# Engineering a nanobody against the ribonuclease P protein

The target is the ribonuclease P protein component of *Limosilactobacillus fermentum*.

Target sequence: MKKSYRIKKESDFQRVFETHNSVANHKFVIYQMQKPNQPHFRVGISVGKKVGNAVQRGWVKRRIRQTLLEVKPELKQDVDFLVIARKSAADLSMKEIKKNLVHALTLAHLFEEK

Starting nanobody, numbered sequentially along the chain: QVQLQESGGGLVQPGSSLRLSCAASGFIFELYLMAWVRQAPGKGPEWVSSIIDEDGLEWYATSVKGRFSISRDNPSKTLYLQMNSLRPEDSAVYYCARENLNYGHNSMEYRGQGTQVTVSS

Structure prediction before any mutation:
């Protein structure tokens, strides 16, 4: 996923958190912030400390990015959102990560409306 | 049936510390994002801090970052707020809240009666 799609600044993460526009399932928390003039979405990924060490957290982050890449054409573009992996995501396979993340994104209404 | 009960407030001098507690019951505590919100007289509610999991991600309002620390103990179903370097502008009724899981905006889904913190200069 291109670097322009990533939220990089801590202040940008903080602004999205402060919207308090969130949903969760057992594996992921999604926060979002409307960005009406933005040409494409931006996403921040955070993995909780209890998921594991840096290698394990990196593995989870890479699988989240892969899922986002696969669903990218279907996502709303005028939004900043955060994907936060909860500790129960530590043991998930790639298939389980995709299933649970797509479910959380659906609950967040982050897929394009028809 | 959801119950949240805050405690630990008091009257203190500027620069003091207080630790607030919130006892929760009537729901599966560990599944919910928890928050502290405060309200000074004549003002609307102000979000203070949120926490997802035990030892998980925590967020703070800019006005309290570096001074306050949120924590939770899921086995005892208790939420905490450690408040250090208290200032007169921190004076408020402090509420613990369960964050809305179904498109929560800045609203508290449930909250207790609150605990008064007064910092007298």
């Amino acid at each position: 996923m291109k670097k322009s799609y990533r939220i990089k600044k801590e202040s940008d993460f903080q602004r999205v958190f402060e919207t308090h526009n969130s949903v969760a399932n057992h594996k992921f928390v999604i926060y979002q912030m409307q960005k009406p003039n933005q040409p494409h979405f931006r996403v921040g990924i955070s993995v909780g400390k209890k998921v594991g060490n840096a290698v394990q957290r990196g593995w989870v982050k890479r699988r989240i990015r892969q899922t986002l890449l696969e669903v990218k054409p279907e996502l709303k573009q005028d939004v900043d959102f955060l994907v936060i992996a909860r500790k129960s995501a530590a043991d998930l396979s790639m298939k389980e990560i995709k299933k649970n993340l797509v479910h959380a994104l659906t609950l967040a209404h982050l897929f394009e409306e028809k | 049936q959801v119950q949240l009960q805050e405690s630990g407030g008091g009257l203190v001098q500027p620069g003091s510390s207080l630790r607030l507690s919130c006892a929760a019951s009537g729901f599966i505590f560990e599944l919910y994002l928890m928050a502290w919100v405060r309200q000074a007289p004549g003002k609307g509610p102000e979000w203070v801090s949120s926490i997802i999991d035990e030892d998980g991600l925590e967020w703070y309002a800019t006005s309290v970052k570096g001074r306050f620390s949120i924590s939770r103990d899921n086995p005892s179903k208790t939420l905490y707020l450690q408040m250090n370097s208290l200032r007169p502008e921190d004076s408020a009724v402090y509420y613990c809240a369960r964050e809305n899981l179904n498109y929560g905006h800045n609203s508290m889904e449930y909250r207790g009666q609150g605990t008064q913190v007064t910092v007298s200069s």

All structures and binding outcomes described here are computed, and none has been measured.

## The CDR loops near target Arg86 and His20

The first mutant combines Asp53→Trp in CDR2 with Asn106→Leu in CDR3. Asp53 grazes target Arg86 and Lys87, while Asn106 rests against target His20. In the prediction, the pair seems to diminish affinity, so the starting nanobody remains the working design. No reliable complex emerges, but a bulky indole may suit two basic neighbors less well than a small carboxylate does.

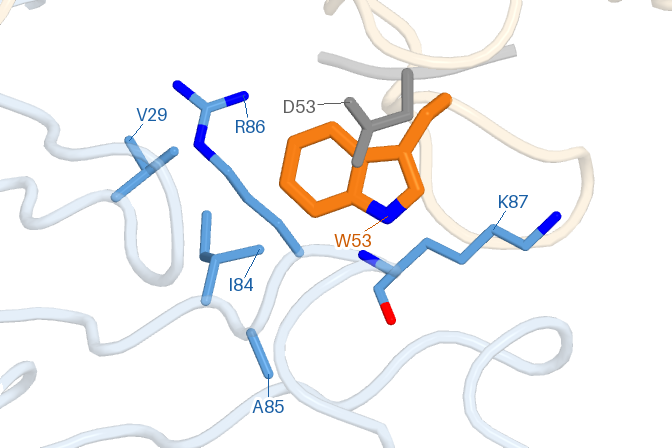
Asp53→Trp near target Ile84, Arg86 and Lys87, with the old side chain gray, the new one orange and target residues blue. Throughout, dashed lines are the polar contacts of just the one model drawn; the text follows the consensus of the predictions, so the two can differ.

The next mutant carries Glu30→Asp, Glu54→Arg and Asn100→Ser. The backbone of Glu30, in CDR1, hydrogen-bonds to target Arg86; Glu54 brushes target Lys50, and Asn100 brushes target Ser22. Our model suggests that these changes hinder recognition, and they are dropped. The mutant cannot be placed with confidence, so repulsion between Arg54 and target Lys50 is only one possible cause.

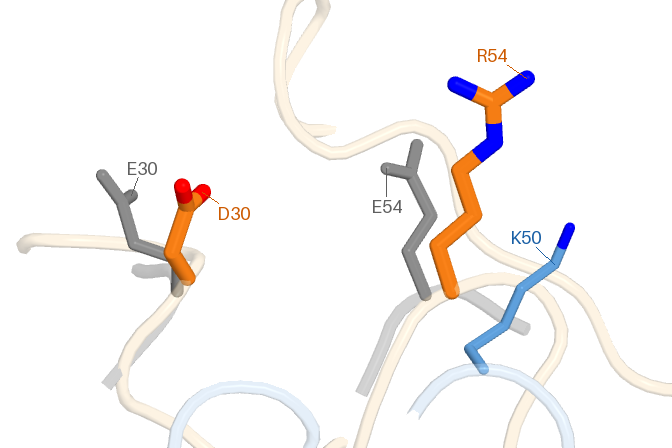
Glu54→Arg and Glu30→Asp, shown with target Lys50.

Leu31→Asp replaces a CDR1 side chain lying against target His26, and His105→Arg replaces a CDR3 residue just within reach of target His20. Computed binding for the pair is about the same, and the working design stands. Asp31 has no stable partner, while Arg105 skims target His20 and Asn21. The leucine's packing therefore appears dispensable, unless the two changes offset each other.

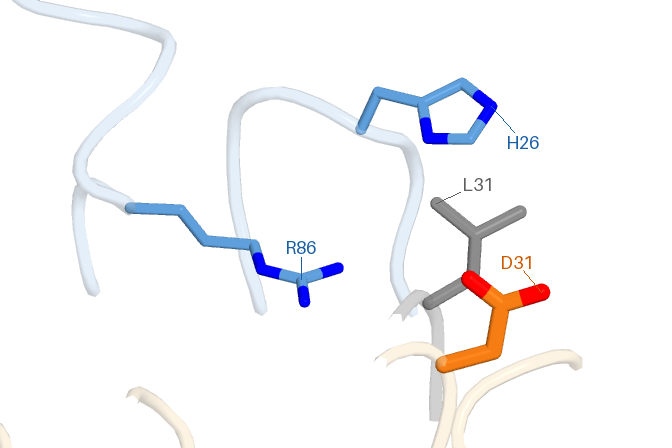
Leu31→Asp beside target His26 and Arg86.

## The hydrophobic face of the target's strands

Ile52→Tyr is paired with Asn100→Ser. Ile52, in CDR2, sits on target Val29 and Ile84, whereas Asn100 only grazes target Ser22. In this mutant the predicted interaction is weakened, and neither change is kept. The model settles on no clear binding mode. A plausible reading is that tyrosine is too large for an aliphatic patch that accommodates isoleucine.

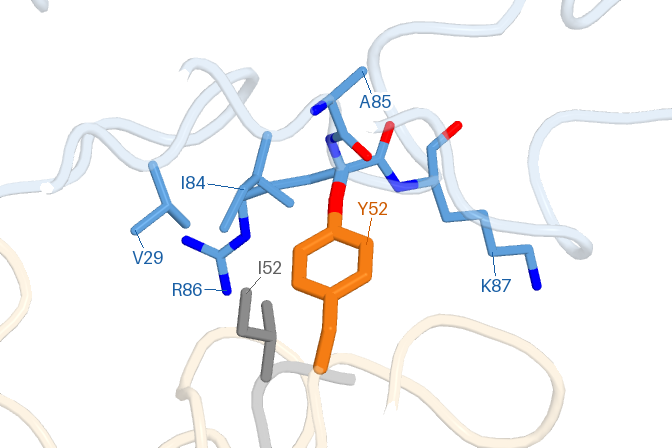
Ile52→Tyr with target Val29, Ile84 and Arg86.

Ile52→Glu alters the same contact, together with Tyr103→Asn, which removes a CDR3 ring lying on target Val23, Leu107 and His109. Binding is predicted to suffer, and the mutant is set aside. Its placement is uncertain, but both changes probably cost nonpolar contact, and burying a carboxylate against valine and isoleucine is generally expensive.

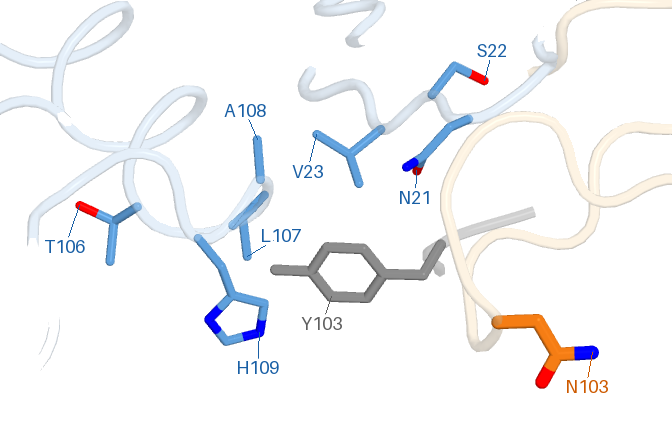
Tyr103→Asn, overlaid on the earlier design's pose, near target Val23, Leu107 and His109.

## CDR1 and the neighboring CDR3 loop

Leu31→Glu, Leu101→Pro and Gly104→Gln come together. Leu31 leans on target His26; in CDR3, Leu101 lightly touches target Val23 and Ala24, and Gly104 grazes target Asn21 and Ser22. The combination seems to enhance predicted affinity and becomes the working design.

Glu31 now hydrogen-bonds through its backbone to target Arg86. Pro101 has no lasting contact, Gln104 skims target residues 21 to 23, and binder Met108 gains packing against target His20. Proline may stiffen CDR3 in a useful shape, and glutamate may suit the basic surroundings, but no single change can be credited.

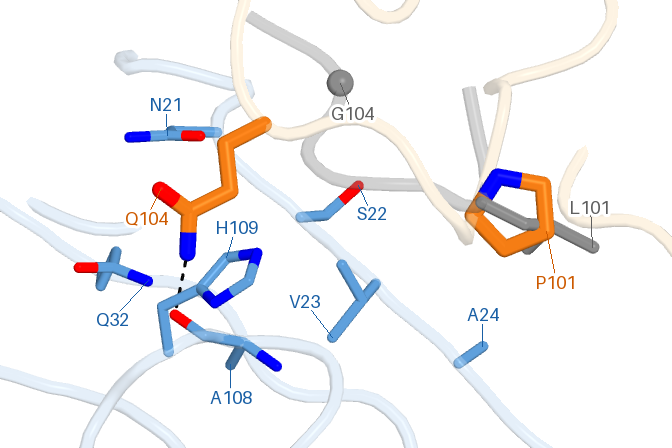
Gly104→Gln and Leu101→Pro near target Asn21 to Ala24, with the old binder overlaid on the new pose.

Glu30→Trp and Glu31→Trp replace adjacent CDR1 acids. Glu30 now only brushes target Arg86, while Glu31 makes the backbone hydrogen bond to it. Our model suggests that the pair greatly hinders recognition, so both glutamates stay. No dependable structure results. Two indoles could crowd or reshape the loop, and they remove negative charge near a basic stretch of the target.

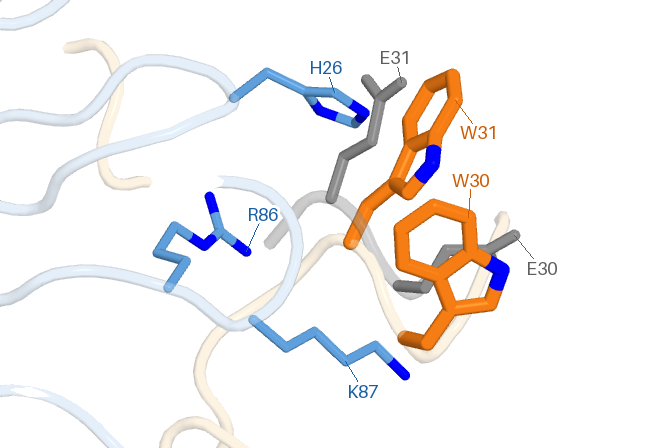
Glu31→Trp and Glu30→Trp with target His26, Arg86 and Lys87.

Another mutant joins Glu31→Val, at that same backbone contact, to Glu99→Asp and Asn102→Arg in CDR3. Glu99 hydrogen-bonds to target Tyr31, and Asn102 has no regular partner. Computed binding is much weaker, and the changes are discarded. With no trustworthy complex to inspect, the cause is open: the shorter aspartate may not reach the tyrosine, or branched valine may disturb the CDR1 backbone.

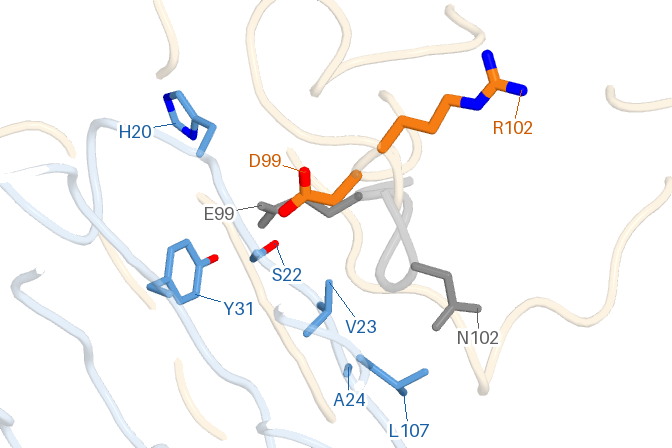
Glu99→Asp and Asn102→Arg with target His20, Val23, Tyr31 and Leu107.

## CDR2 and its surroundings

Asp53→Glu and Trp59→Ile both lie in CDR2. In the working design, Asp53 forms a salt bridge with target Arg86, and Trp59 covers target Phe17 and Ile84. In this mutant the modelled interaction is strengthened, and both changes are carried forward.

Glu53 keeps the salt bridge, lies along target Arg86 and Lys87, and hydrogen-bonds to the latter's backbone. Ile59 fits against target Phe17 and Tyr31. Nearby, binder Leu57 gains contact with target Phe17, and framework Thr62 hydrogen-bonds to target Glu18, while binder Trp47 and Ser50 lose packing in that area. The longer acid probably reaches better, and the smaller hydrophobe may let this face resettle, though their effects are not separated.

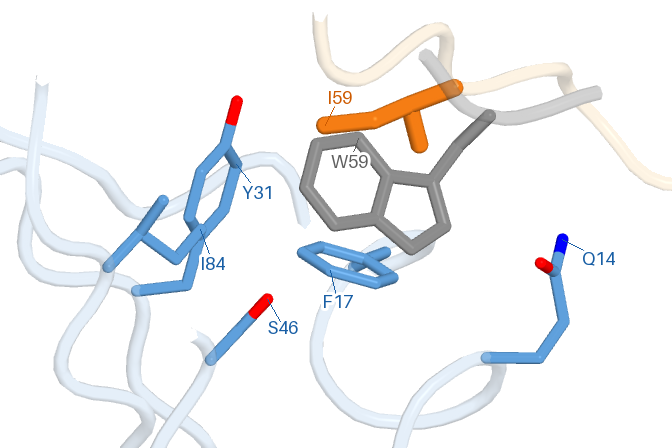
Trp59→Ile among target Phe17, Tyr31 and Ile84.

Leu33→Phe, Asp55→Lys and Tyr103→Ser involve all three loops. Leu33 contacts target Ala24 and Val29, and Asp55 forms a salt bridge with target Lys50. Tyr103 now nestles among target Asn25, His26, His103 and Leu107, with a hydrogen bond to that His26. Predicted binding suffers badly, and the working design is retained. The model finds no convincing arrangement, and each change has a possible cost: crowding at 33, charge repulsion at 55 and lost aromatic packing at 103.

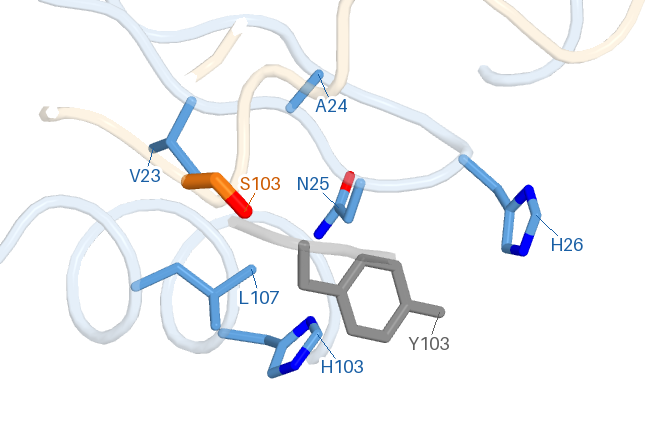
Tyr103→Ser, overlaid on the earlier design's pose, with target Asn25, His26, His103 and Leu107.

Glu30→Thr and Ser50→Gly alter two light contacts, Glu30 with target Arg86 and Ser50 with target His20 and Tyr31. The pair seems to diminish predicted affinity sharply and is not adopted. No bound position is well defined, and such faint contacts do not explain so large a loss. Glycine might loosen the base of CDR2.

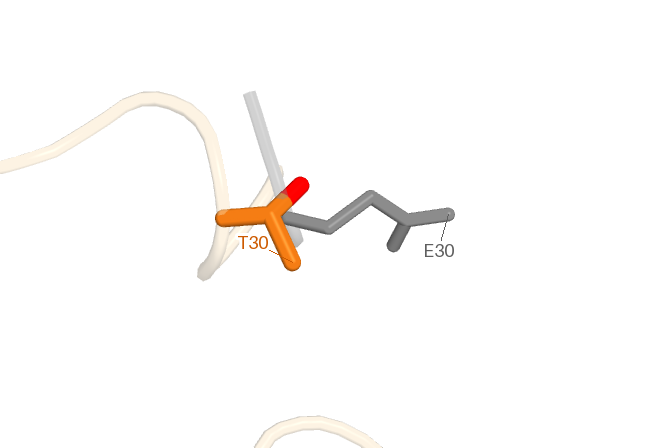
Glu30→Thr, with no target residue close enough to be drawn.

## CDR3 along target Asn21 to Val23

His105→Arg, Asn106→Leu and Met108→Leu all fall in CDR3. His105 hydrogen-bonds to target Asn21 and touches target Val23 and Ala108. Asn106 hydrogen-bonds to target Asn21 and the backbone of Ser22, and Met108 rests on target His20. Our model suggests that the three changes hinder recognition, and the mutant is dropped.

Arg105 and Leu108 hold no stable contacts, and Leu106 merely lies against target Ser22. Binder Asn100 and Tyr103 also lose hydrogen bonds. Leucine cannot reproduce the polar bonds of the Asn106 amide, which may unsettle the whole loop.

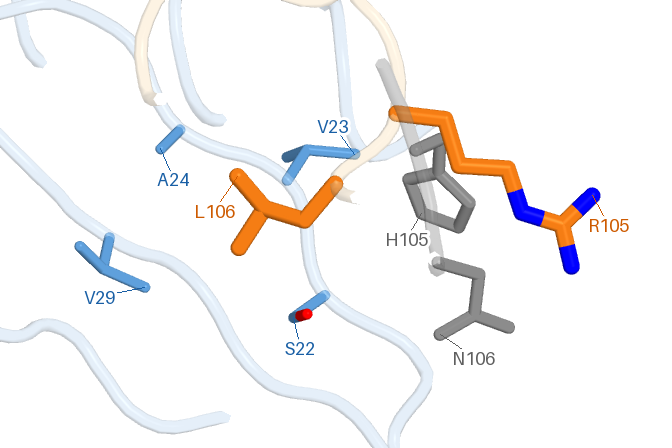
Asn106→Leu and His105→Arg near target Ser22, Val23 and Ala24, with the old binder overlaid on the new pose.

Glu54→Arg accompanies His105→Leu. Glu54 grazes target Lys50, while His105 engages target Asn21, Val23 and Ala108. The computation gives weaker binding, so neither change is kept. Arg54 still only grazes the lysine, Leu105 retains just the valine contact, and binder Tyr103 loses its packing on target His103. Position 105 may need a side chain that can both pack and hydrogen-bond, although the charge reversal at 54 could also contribute.

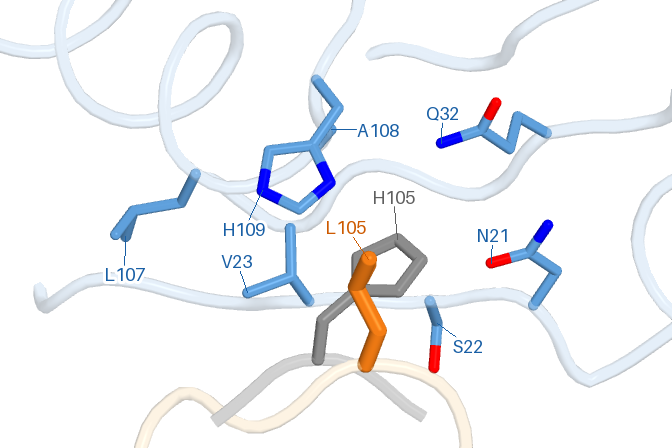
His105→Leu beside target Asn21, Val23 and Ala108.

Tyr103→Thr replaces the ring lying among target Asn25, His26, His103 and Leu107, and Asn106→Leu replaces the amide bonded to target Asn21 and Ser22. In this mutant the predicted interaction is weakened, and the working design is unchanged.

The nanobody shifts, leaving Thr103 skimming target residues 19 to 22 and Leu106 against target His20. Hydrogen bonds from binder Glu31, Asn100 and His105 disappear. Losses as far away as CDR1 suggest that one or both replaced residues help orient the whole binder.

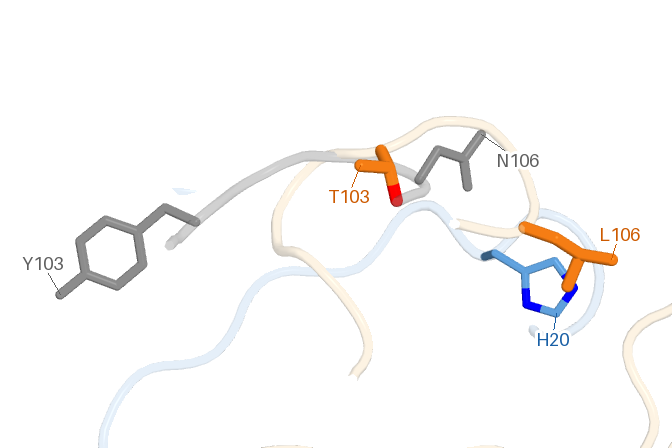
Tyr103→Thr and Asn106→Leu with target His20, the old binder overlaid on the new pose.

## The CDR2 and CDR3 contact patches

Ile52→Met and Leu57→Tyr alter two aliphatic residues of CDR2. Both touch target Ile84; Ile52 also meets target Val29, and Leu57 meets target Phe17. Binding is expected to suffer greatly, so both original residues stay. The model offers no secure placement, but flexible methionine and bulky tyrosine may fit this surface less well than compact, branched side chains.

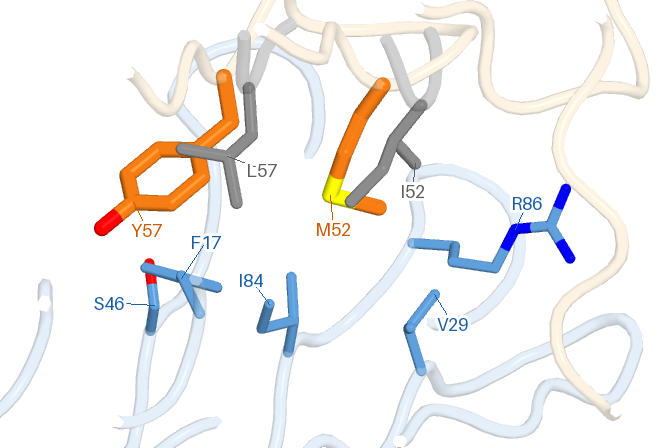
Leu57→Tyr and Ile52→Met with target Phe17, Val29 and Ile84.

Gly56→Ser is combined with His105→Arg. Gly56, in CDR2, has no consistent target contact, and His105 meets target Asn21, Val23 and Ala108. The pair seems to enhance predicted affinity greatly, and this mutant becomes the working design.

Ser56 hydrogen-bonds to the backbone of target Lys49. Arg105 stretches across target Val23, Leu107, Ala108 and His109, hydrogen-bonding to the last. Binder Leu57 moves from target Phe17 to Gly48, and Tyr103 gives up its hydrogen bond to target His26. Both new side chains plausibly help. Arg105 brings no predicted gain in the two earlier mutants that carry it, so its value probably depends on its neighbors, perhaps including Asn106.

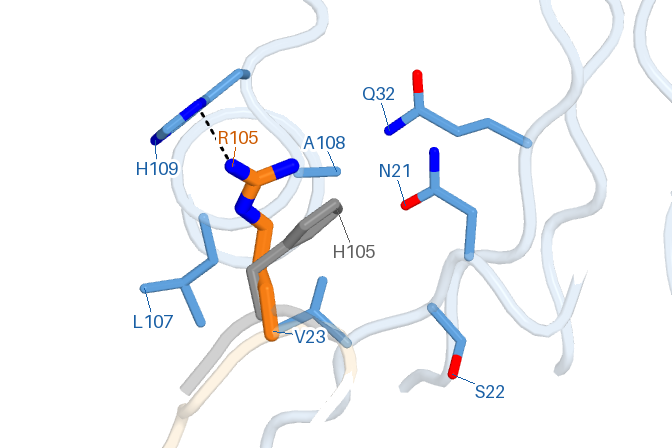
His105→Arg with target Val23, Leu107, Ala108 and His109.

Glu54→Asp, Asn100→Ser and Tyr103→Asp form the next mutant. Glu54 brushes target Lys50, Asn100 hydrogen-bonds to target Ser22 and touches Val23, and Tyr103 lies against target Asn25, His26, His103 and Leu107. Our model suggests that these changes severely hinder recognition, and they are rejected. No credible complex is obtained. Every mutant lacking Tyr103 or Asn100 fares worse, which suggests that ring packing and amide reach matter, although neither residue is ever changed alone.

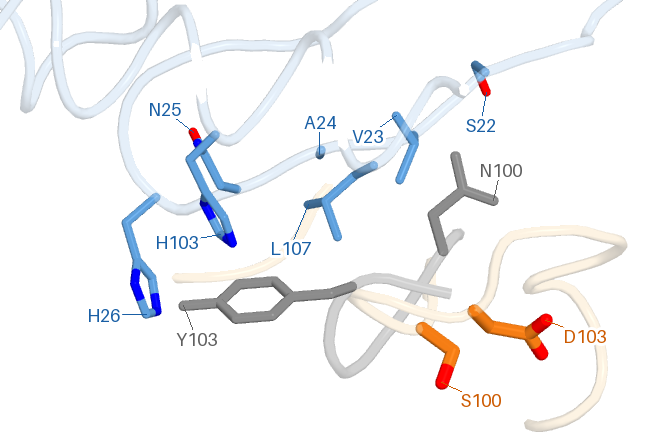
Tyr103→Asp and Asn100→Ser, overlaid on the earlier design's pose, with target Ser22, Val23, His26 and Leu107.

## The interface as a whole

The best design overall carries Leu31→Glu, Asp53→Glu, Gly56→Ser, Trp59→Ile, Leu101→Pro, Gly104→Gln and His105→Arg. It is predicted to bind far better than the starting nanobody, and its interface is modelled with confidence.

Final sequence: QVQLQESGGGLVQPGSSLRLSCAASGFIFEEYLMAWVRQAPGKGPEWVSSIIEEDSLEIYATSVKGRFSISRDNPSKTLYLQMNSLRPEDSAVYYCARENPNYQRNSMEYRGQGTQVTVSS

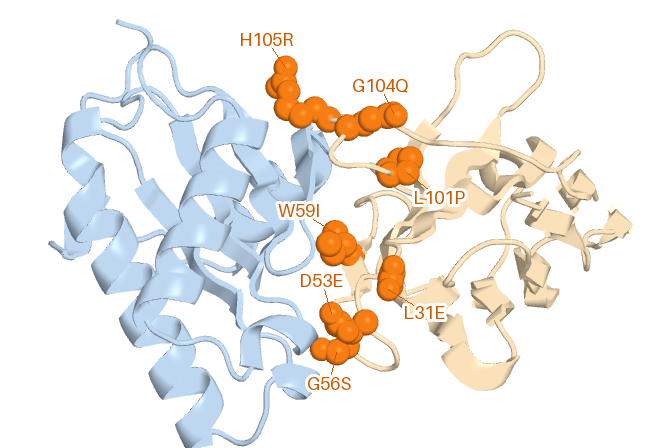
The final complex, with the target pale blue, the binder pale orange and side chains that differ from the start as orange spheres.

The predictions favor branched aliphatic side chains at binder positions 33, 52, 57 and 59, covering target Phe17, Ala24, Val29, Tyr31 and Ile84. Around this patch they favor polar contacts: the Glu31 backbone with target Arg86, Glu53 with the backbone of target Lys87, and Ser56 with the backbone of target Lys49. Framework Tyr60, Thr62 and Lys65 add hydrogen bonds to target Gln14 and Glu18.

In CDR3, the favored arrangement has asparagines at 100 and 106 bonding to the target strand at Asn21 and Ser22. It places a tyrosine ring at 103 against target His26 and Leu107, and a long, hydrogen-bonding arginine at 105 reaching target His109.

The predictions argue against aromatic residues at binder positions 33, 52 and 57, small polar residues at 103, leucine at 106, and loss of the CDR1 and CDR2 acids near target Lys50 and Arg86. Because every mutant carries several changes, these preferences are inferred from combinations.